# Side-chain replacements in an antibody Fv against BamE

The target is outer membrane protein assembly factor BamE from Ignavibacteria, possibly a single domain of it.

Target sequence: MKVFFIAVLFLSVSLSAQNKITKQEYDSQYDSLLKAKETLLSQKEELKKEINLLEDKKEELEQKLQDCLPSFFIKKYGREIGNRIAAGRVWTGMTEEMLLDSYGKPDKVNRNKEKWGTFAQYYYGKIIFFFRDGKLIEWEEKK

Starting Fv, with heavy chain (HC) and light chain (LC) each numbered sequentially: VH: QVQLQQSGPELVRPGVSVKISCKGSGYFFTHYYIHWVKQSHAESLEWIGVINPGNVDRNYNQKFKDKATMTVDISSSTAYLELARLTSEDSAIYYCARSRKTPGQRAYWGQGTLVTVSS VL: DIVMTQTPKFLLVSAGDKVTITCKASQSVDDKLTWYQQKPGQSPKLLIYYASLRYAGVPDRFTGSGYGTDFTFTISTVQAEDLAVYFCQQDYGDTYTFGGGTKVEIK

In silico complex, binder last:
Amino acid sequence: MKVFFIAVLFLSVSLSAQNKITKQEYDSQYDSLLKAKETLLSQKEELKKEINLLEDKKEELEQKLQDCLPSFFIKKYGREIGNRIAAGRVWTGMTEEMLLDSYGKPDKVNRNKEKWGTFAQYYYGKIIFFFRDGKLIEWEEKK
Amino acid sequence: QVQLQQSGPELVRPGVSVKISCKGSGYFFTHYYIHWVKQSHAESLEWIGVINPGNVDRNYNQKFKDKATMTVDISSSTAYLELARLTSEDSAIYYCARSRKTPGQRAYWGQGTLVTVSS
Amino acid sequence: DIVMTQTPKFLLVSAGDKVTITCKASQSVDDKLTWYQQKPGQSPKLLIYYASLRYAGVPDRFTGSGYGTDFTFTISTVQAEDLAVYFCQQDYGDTYTFGGGTKVEIK
Repeated sequence: MKVFFIAVLFLSVSLSAQNKITKQEYDSQYDSLLKAKETLLSQKEELKKEINLLEDKKEELEQKLQDCLPSFFIKKYGREIGNRIAAGRVWTGMTEEMLLDSYGKPDKVNRNKEKWGTFAQYYYGKIIFFFRDGKLIEWEEKK
Repeated sequence: QVQLQQSGPELVRPGVSVKISCKGSGYFFTHYYIHWVKQSHAESLEWIGVINPGNVDRNYNQKFKDKATMTVDISSSTAYLELARLTSEDSAIYYCARSRKTPGQRAYWGQGTLVTVSS
Repeated sequence: DIVMTQTPKFLLVSAGDKVTITCKASQSVDDKLTWYQQKPGQSPKLLIYYASLRYAGVPDRFTGSGYGTDFTFTISTVQAEDLAVYFCQQDYGDTYTFGGGTKVEIK
């Protein structure tokens, strides 16, 4: 009986609290929330425009980089290898430095030295590049 | 200049597989997504999925998850779509498209690959 | 999957007419709505992204609007070269579904 009356009292108080908001208070809070929503939507739209402009600039800079990377890497590695690296390619027998120049920064690198060779694994998401004695042997997608 | 060059038309018998290629050039292949789209007829486009060549993350349309396999060969800047156990319902034009990693900008499309499954 | 209902399926218009195409999503896709043009024998061409932003080089006569579930694409003064099938696509959900297309023919 006490637990039942307490539960009924809690429900009554909750409903009474909701019903005590005047129409004027509800309308004022509603209008305040609408204005806050409008402000947040405006800020979201401004951020989208800024992100789009930054993506345009990134793509422009990538095109400029594409235009000058071949000469830089040709000077560093010679014409054939330099062009492959400038195009972002990978191949069996490339060095670790060539992978970094071609494919960019890895997520992580593991290294170990065994009596049969020095090994490294370069991780790019699900792709793993396997090096032995500083030369790329193979790469695979982990499942 | 950004280009997506797809492999040529395929005429195949039911029950076999086909593998379509999409070679990207003129941009950093690993910096953009590759989408695959099926066109069964002039007014029917279906999104198959998207692959990130940089880390090979994939998202498939559930309708195609047992039909299609998306892969990449980063050594040749080429994306692939493999279609398994072909039926006449798989006869379509298949497109690759490059997008930014932000929504909406699938701006560069391959020329399409016609796959015809003979009865 | 989010169903995109595109209307009308077919329009026959005269040059200079206003063309209006709508896409309705079965649930909100915010502003993640894209419009494409596909001319006969060609690949799809991006016109509008983020519901209302024109892609570079797209003429001003092509406009898009909408947010949430209801989207509108308009050609203010259609030209003979605008003969194409037009598609919407959303990329808010897990599957980036297309509308059923609208074939626009010019008299």

All structures and binding effects here are computed estimates, not measurements.

## HC histidine 31 to arginine and HC arginine 100 to proline

HC His31 in CDR-H1 hydrogen-bonds to target Glu62, while HC Arg100 in CDR-H3 packs against target Glu55 and forms salt bridges with Asp56 and Glu59. With both replaced, the design ranks below the starting Fv, which remains the current lead. No reliable complex emerges. Proline removes a positive charge facing an acidic helix and restricts the loop, a plausible cause.

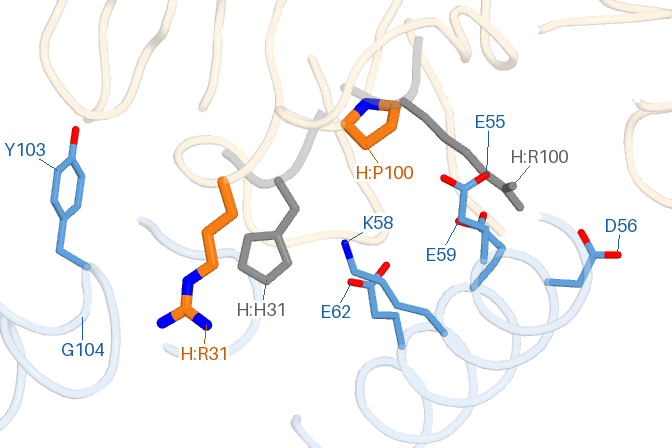
HC arginine 100 to proline and histidine 31 to arginine near target Glu55, Asp56, Glu59 and Glu62, with old side chains gray, new ones orange and target residues blue. The close-ups each come from a single predicted structure, whose polar contacts are dashed; the description keeps to bonds found in a majority of the models.

## HC phenylalanine 28 to tryptophan and LC tyrosine 49 to threonine

HC Phe28 in CDR-H1 lies against target Glu62, Leu65, Gln66 and Leu69. Framework LC Tyr49 packs against and hydrogen-bonds to target Asn52. Predicted affinity is essentially unchanged, so neither replacement is kept. The tryptophan retains both leucine contacts and hydrogen-bonds to the target's Ala86 backbone. The threonine loses contact, but LC Leu53 now meets target Asn52, perhaps compensating.

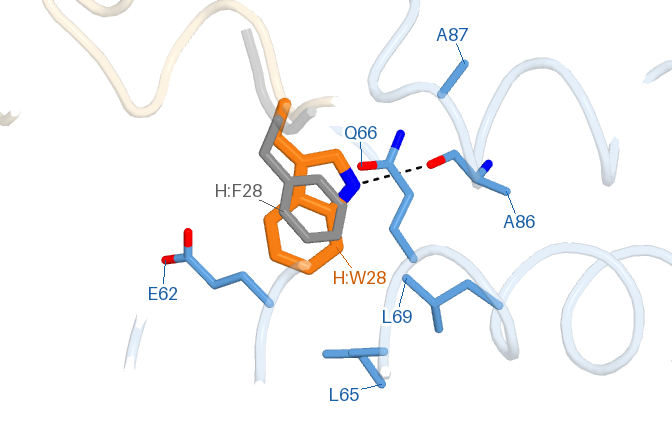
HC phenylalanine 28 to tryptophan beside target Leu65, Leu69 and Ala86.

## HC arginine 98 to lysine and LC tyrosine 50 to arginine

HC Arg98 in CDR-H3 forms a salt bridge with target Glu59, and LC Tyr50 in CDR-L2 rests against target Lys48. The pair is predicted to weaken binding and is dropped. The binder's placement becomes uncertain. Lysine may reproduce the salt bridge poorly, or the new arginine may repel target Lys48.

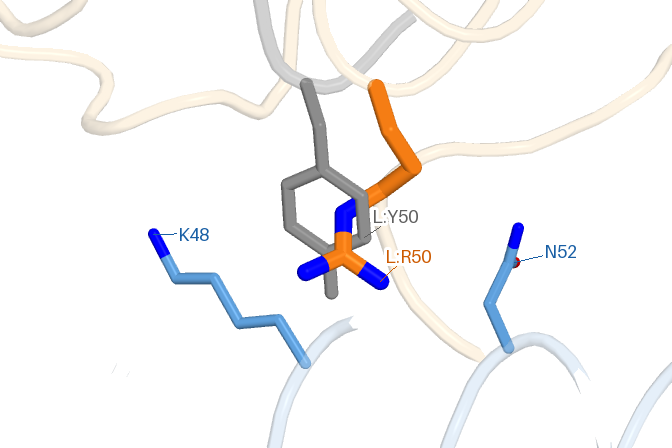
LC tyrosine 50 to arginine near target Lys48 and Asn52.

## HC asparagine 55 to glutamate and HC arginine 58 to lysine

In CDR-H2, HC Asn55 packs against target Gly125 and shares a backbone hydrogen bond with Lys126, while HC Arg58 pairs with target Glu141. The design ranks level with the current lead, which stays. The glutamate only grazes the target and the lysine makes no lasting contact. A new salt bridge between HC Asp57 and target Lys126 may offset these losses.

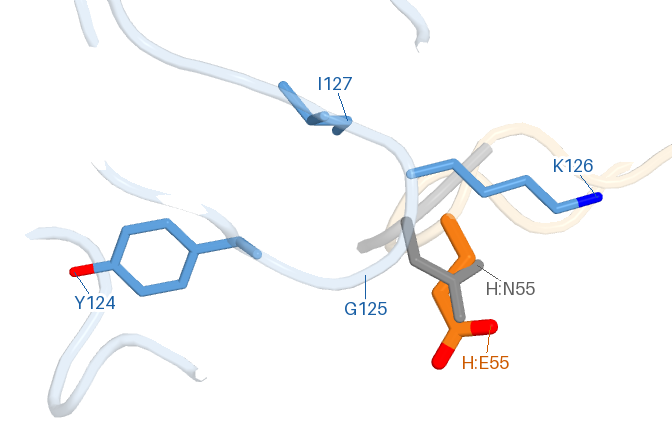
HC asparagine 55 to glutamate beside target Gly125 and Lys126.

## HC tyrosine 27 to arginine and HC aspartate 57 to proline

HC Tyr27 in CDR-H1 brushes target Gln66, and HC Asp57 in CDR-H2 brushes target Lys126. The modelled interaction holds steady, and the replacements are set aside. The arginine packs against target Leu69 and hydrogen-bonds to the Asp101 backbone. However, CDR-H2 loses backbone hydrogen bonds to target Tyr103 and Lys126, so gains and losses may cancel.

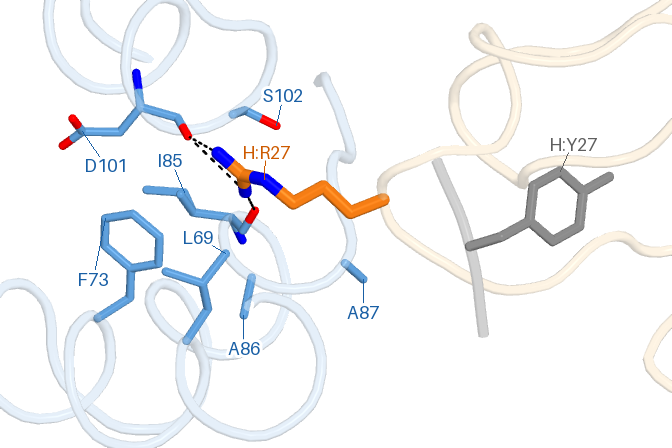
HC tyrosine 27 to arginine near target Leu69 and Asp101, with the old binder overlaid on the new pose.

## HC tyrosine 32 to arginine and HC arginine 58 to tyrosine

HC Tyr32 in CDR-H1 packs against and hydrogen-bonds to target Glu62, and HC Arg58 pairs with target Glu141. Predicted affinity falls, and the current lead stands. Without a dependable pose, the cause is unresolved. Losing the Glu141 salt bridge seems insufficient, since the design with lysine at HC 58 tolerates that loss.

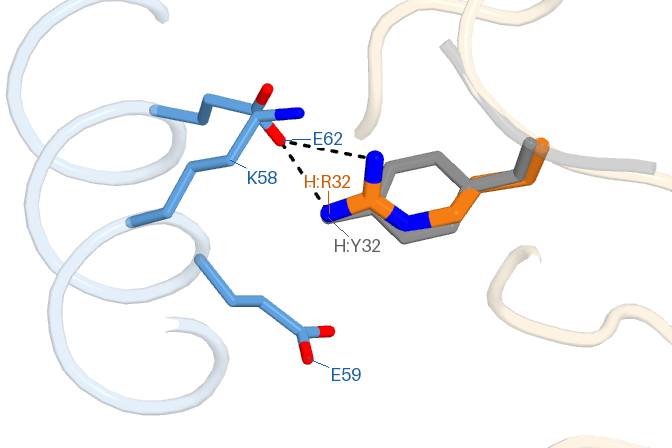
HC tyrosine 32 to arginine near target Lys58, Glu59 and Glu62.

## HC histidine 31 to methionine and LC aspartate 31 to tyrosine

HC His31 hydrogen-bonds to target Glu62. LC Asp31 in CDR-L1 forms a salt bridge with target Lys48, although it also lies near the like-charged Glu45. This design ranks lower and is discarded. Its binding mode is poorly defined, possibly because two polar contacts give way to greasier side chains on a charged helix.

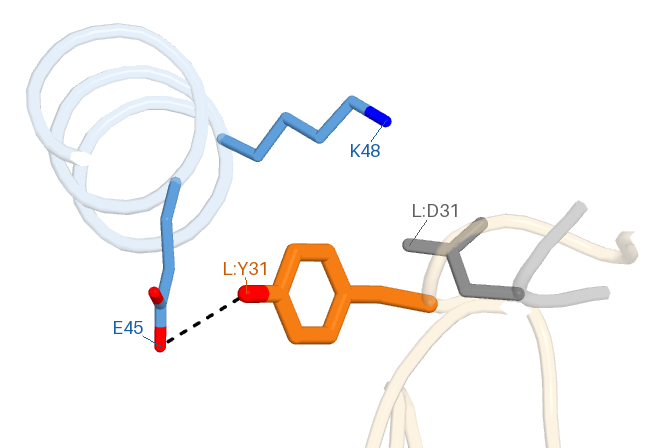
LC aspartate 31 to tyrosine near target Glu45 and Lys48.

## HC phenylalanine 28 to serine and HC threonine 30 to asparagine

In CDR-H1, HC Phe28 covers the target helix around Leu65 and Leu69, and HC Thr30 packs against target Tyr103. The modelled interaction gets stronger, and this design becomes the current lead.

The binder shifts. HC Ser28 hydrogen-bonds through its backbone to target Gln66, while HC Asn30 bonds to the target's Gly88 and Ser102 backbones and packs against Tyr103. HC Phe29 gains a backbone hydrogen bond with target Ala87. In the framework, HC Ile74 reaches target Trp139 and HC Ser77 bonds to target Arg89, although HC His31 and Tyr32 release target Glu62. Less bulk and an added amide probably let the loop settle against the target's main chain, but the two contributions cannot be separated.

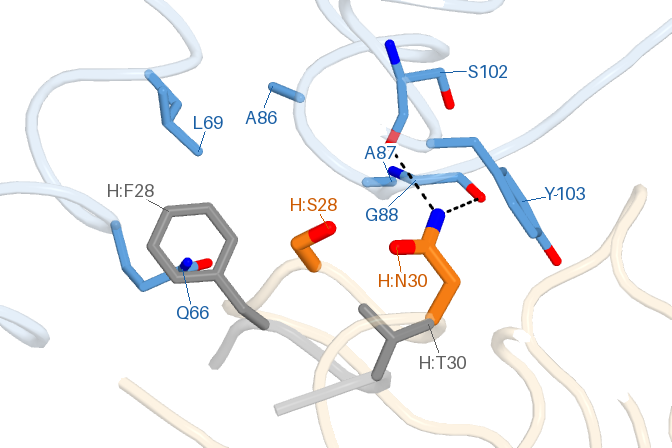
HC phenylalanine 28 to serine and threonine 30 to asparagine near target Gln66, Gly88, Ser102 and Tyr103.

## HC aspartate 57 to tryptophan and HC tyrosine 108 to lysine

HC Asp57 only skims target Lys126, and HC Tyr108 in CDR-H3 has no stable target contact. The design ranks lower and is not retained. Neither new side chain engages the target, and some polar contacts return elsewhere, so the contacts do not explain the decline.

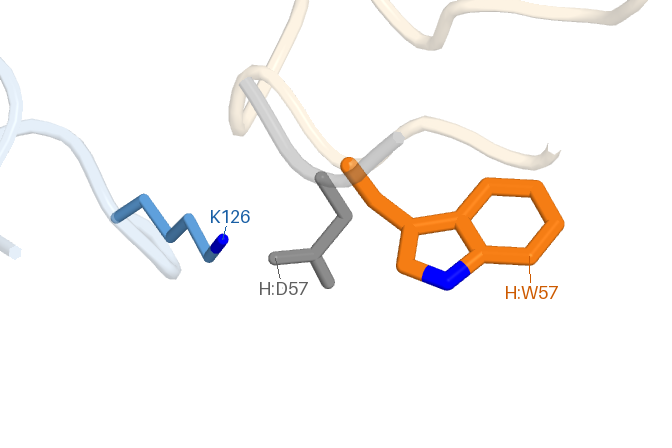
HC aspartate 57 to tryptophan near target Lys126.

## HC asparagine 30 to tyrosine and LC leucine 53 to threonine

HC Asn30 bonds to the target's Gly88 and Ser102 backbones, whereas LC Leu53 in CDR-L2 hardly meets target Asn52. Predicted affinity falls sharply, leaving the current lead in place. No convincing pose is found. The tyrosine is the likelier cause, because a bulky ring could hardly reproduce the amide's close hydrogen bonds.

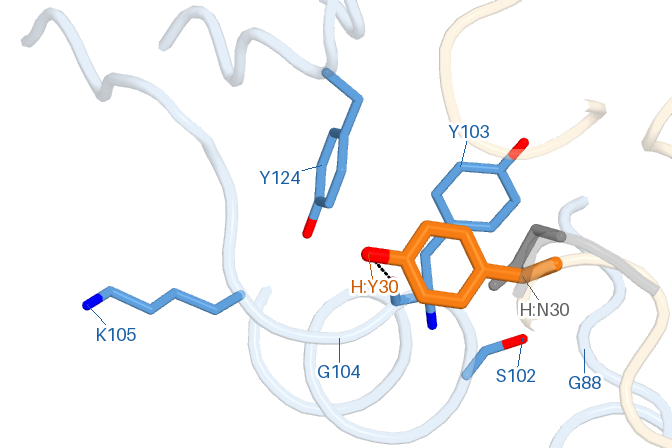
HC asparagine 30 to tyrosine near target Gly88, Ser102 and Tyr103.

## LC serine 52 to proline and LC tyrosine 55 to phenylalanine

Neither of these CDR-L2 residues touches the target consistently. The ranking is about the same, and the pair is not adopted. Both new side chains also stay clear of the target, which probably explains the indifference.

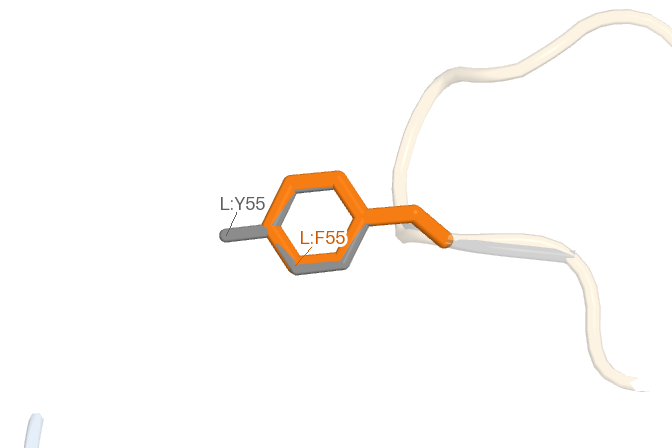
LC tyrosine 55 to phenylalanine, with the old binder overlaid on the new pose and no target residue close enough to draw.

## HC serine 28 to tyrosine and HC arginine 58 to valine

HC Ser28 makes a backbone hydrogen bond to target Gln66, and HC Arg58 pairs with target Glu141. These replacements are predicted to weaken binding greatly and are rejected. The complex cannot be placed with confidence. A ring at HC 28 fits the starting pose but may crowd the shifted one, and the valine may also contribute.

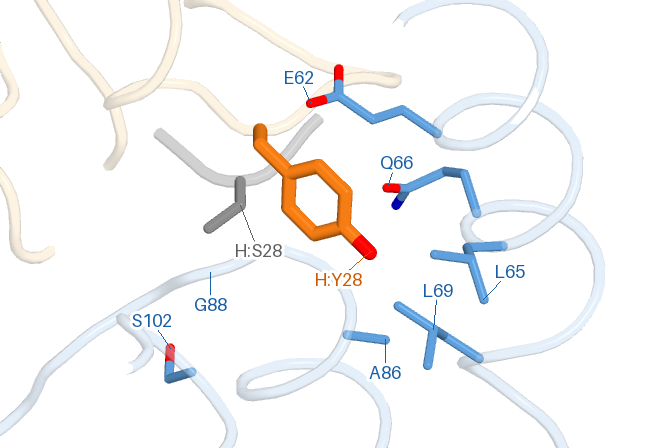
HC serine 28 to tyrosine near target Leu65, Gln66 and Leu69.

## HC glycine 26 to lysine and HC arginine 100 to leucine

HC Gly26 in CDR-H1 makes no steady contact. HC Arg100 now forms salt bridges with target Glu59 and Glu62, despite nearby Lys58. The design ranks far lower, and the current lead stays. As with proline at HC 100, no trustworthy pose remains, suggesting that the charge matters, although losing a flexible glycine could also hurt.

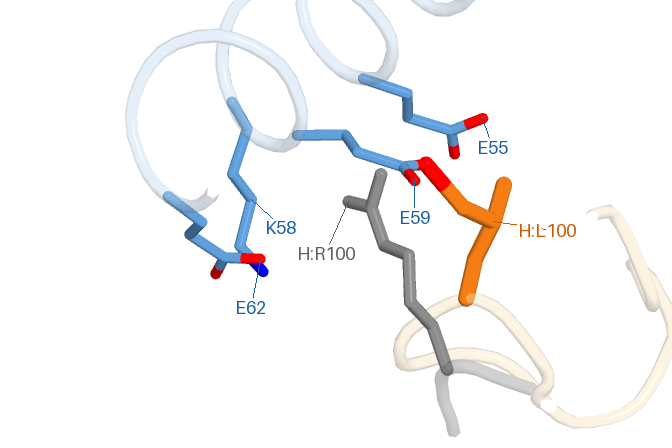
HC arginine 100 to leucine near target Lys58, Glu59 and Glu62.

## HC tyrosine 27 to arginine

In the current lead, HC Tyr27 lightly touches target Gln66, Ala86 and Ala87. The modelled interaction gets much weaker, so tyrosine stays. The arginine packs against target Leu69, Ala86 and Ser102 and bonds to the Ile85 and Asp101 backbones. The binder moves, however, breaking the hydrogen bonds from HC Phe29, Asn30 and Ser77 to target Ala87, Ser102 and Arg89, respectively. The starting Fv lacks those bonds, which may explain why it tolerates this arginine alongside proline at HC 57.

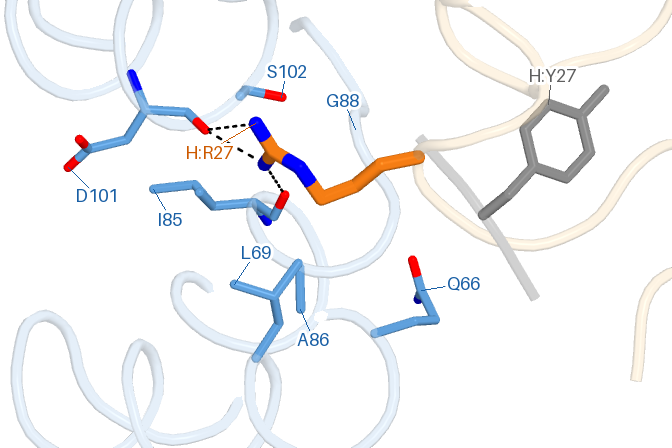
HC tyrosine 27 to arginine near target Leu69, Ile85, Ala86 and Asp101.

## HC valine 56 to leucine

HC Val56 in CDR-H2 packs against Ile127 and Glu141 on the target's strands. Predicted affinity rises, making this design the current lead. Leucine keeps both contacts, and HC Ile74 now also reaches target Ile127. The longer side chain probably fills this largely hydrophobic patch more snugly.

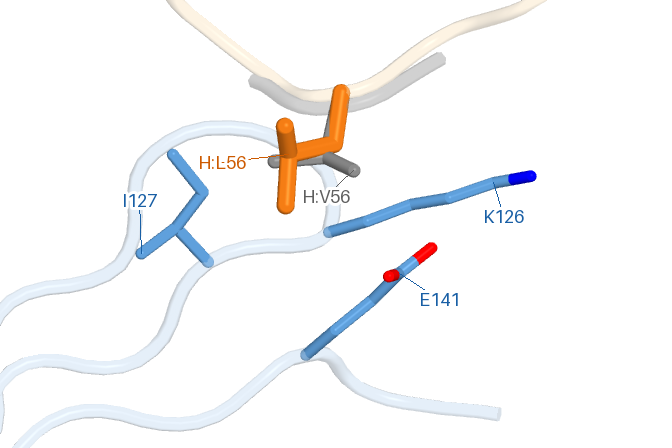
HC valine 56 to leucine beside target Ile127 and Glu141.

## HC histidine 31 to arginine and LC tyrosine 49 to arginine

HC His31 now just grazes target Ser102, while LC Tyr49 packs against and hydrogen-bonds to target Asp56. The design ranks higher, and both replacements are kept. LC Arg49 forms salt bridges with target Asp56 and Glu59, whereas HC Arg31 makes only glancing contacts with target Gln66 and Asp101 through Gly104. Charge pairing with the acidic helix is the likelier source of the gain, though neither replacement is tested alone.

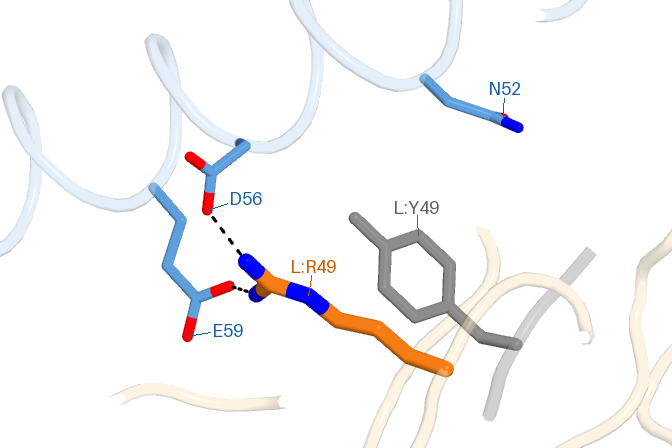
LC tyrosine 49 to arginine near target Asn52, Asp56 and Glu59.

## What the predictions favor against BamE

This last design is the best overall, ranking far above the starting Fv with a confidently predicted interface. It carries HC Ser28, Asn30, Arg31 and Leu56, together with LC Arg49.

Final sequence: VH: QVQLQQSGPELVRPGVSVKISCKGSGYSFNRYYIHWVKQSHAESLEWIGVINPGNLDRNYNQKFKDKATMTVDISSSTAYLELARLTSEDSAIYYCARSRKTPGQRAYWGQGTLVTVSS VL: DIVMTQTPKFLLVSAGDKVTITCKASQSVDDKLTWYQQKPGQSPKLLIRYASLRYAGVPDRFTGSGYGTDFTFTISTVQAEDLAVYFCQQDYGDTYTFGGGTKVEIK

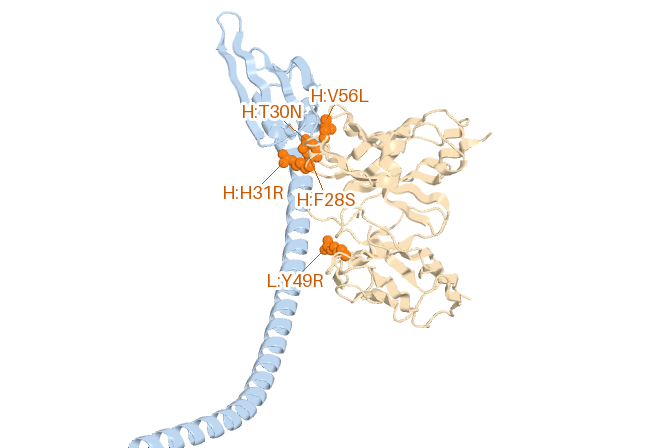
The final complex, with the target pale blue, the binder pale orange and side chains that differ from the start as orange spheres.

The predictions favor three kinds of contact. The target's acidic helix face at Asp56, Glu59 and Glu62 suits arginines at HC 100 and LC 49. Its main chain at Ala87, Gly88 and Ser102 suits a close-fitting CDR-H1, with a small residue at HC 28 and an amide at HC 30. Its patch of Val90, Tyr103, Ile127, Phe129 and Trp139 suits aliphatic side chains, namely framework HC Ile74 and, at the edge, HC Leu56. Beside that patch, HC Arg58 pairs with target Glu141, a bridge that appears dispensable in the starting pose.

The predictions disfavor designs that remove the charge at HC 100 or put rings at HC 28 or 30 in the shifted pose, although this evidence comes from paired replacements. The clearest isolated warning is arginine at HC 27 in that pose, which gains contacts of its own while its neighbors lose their hydrogen bonds.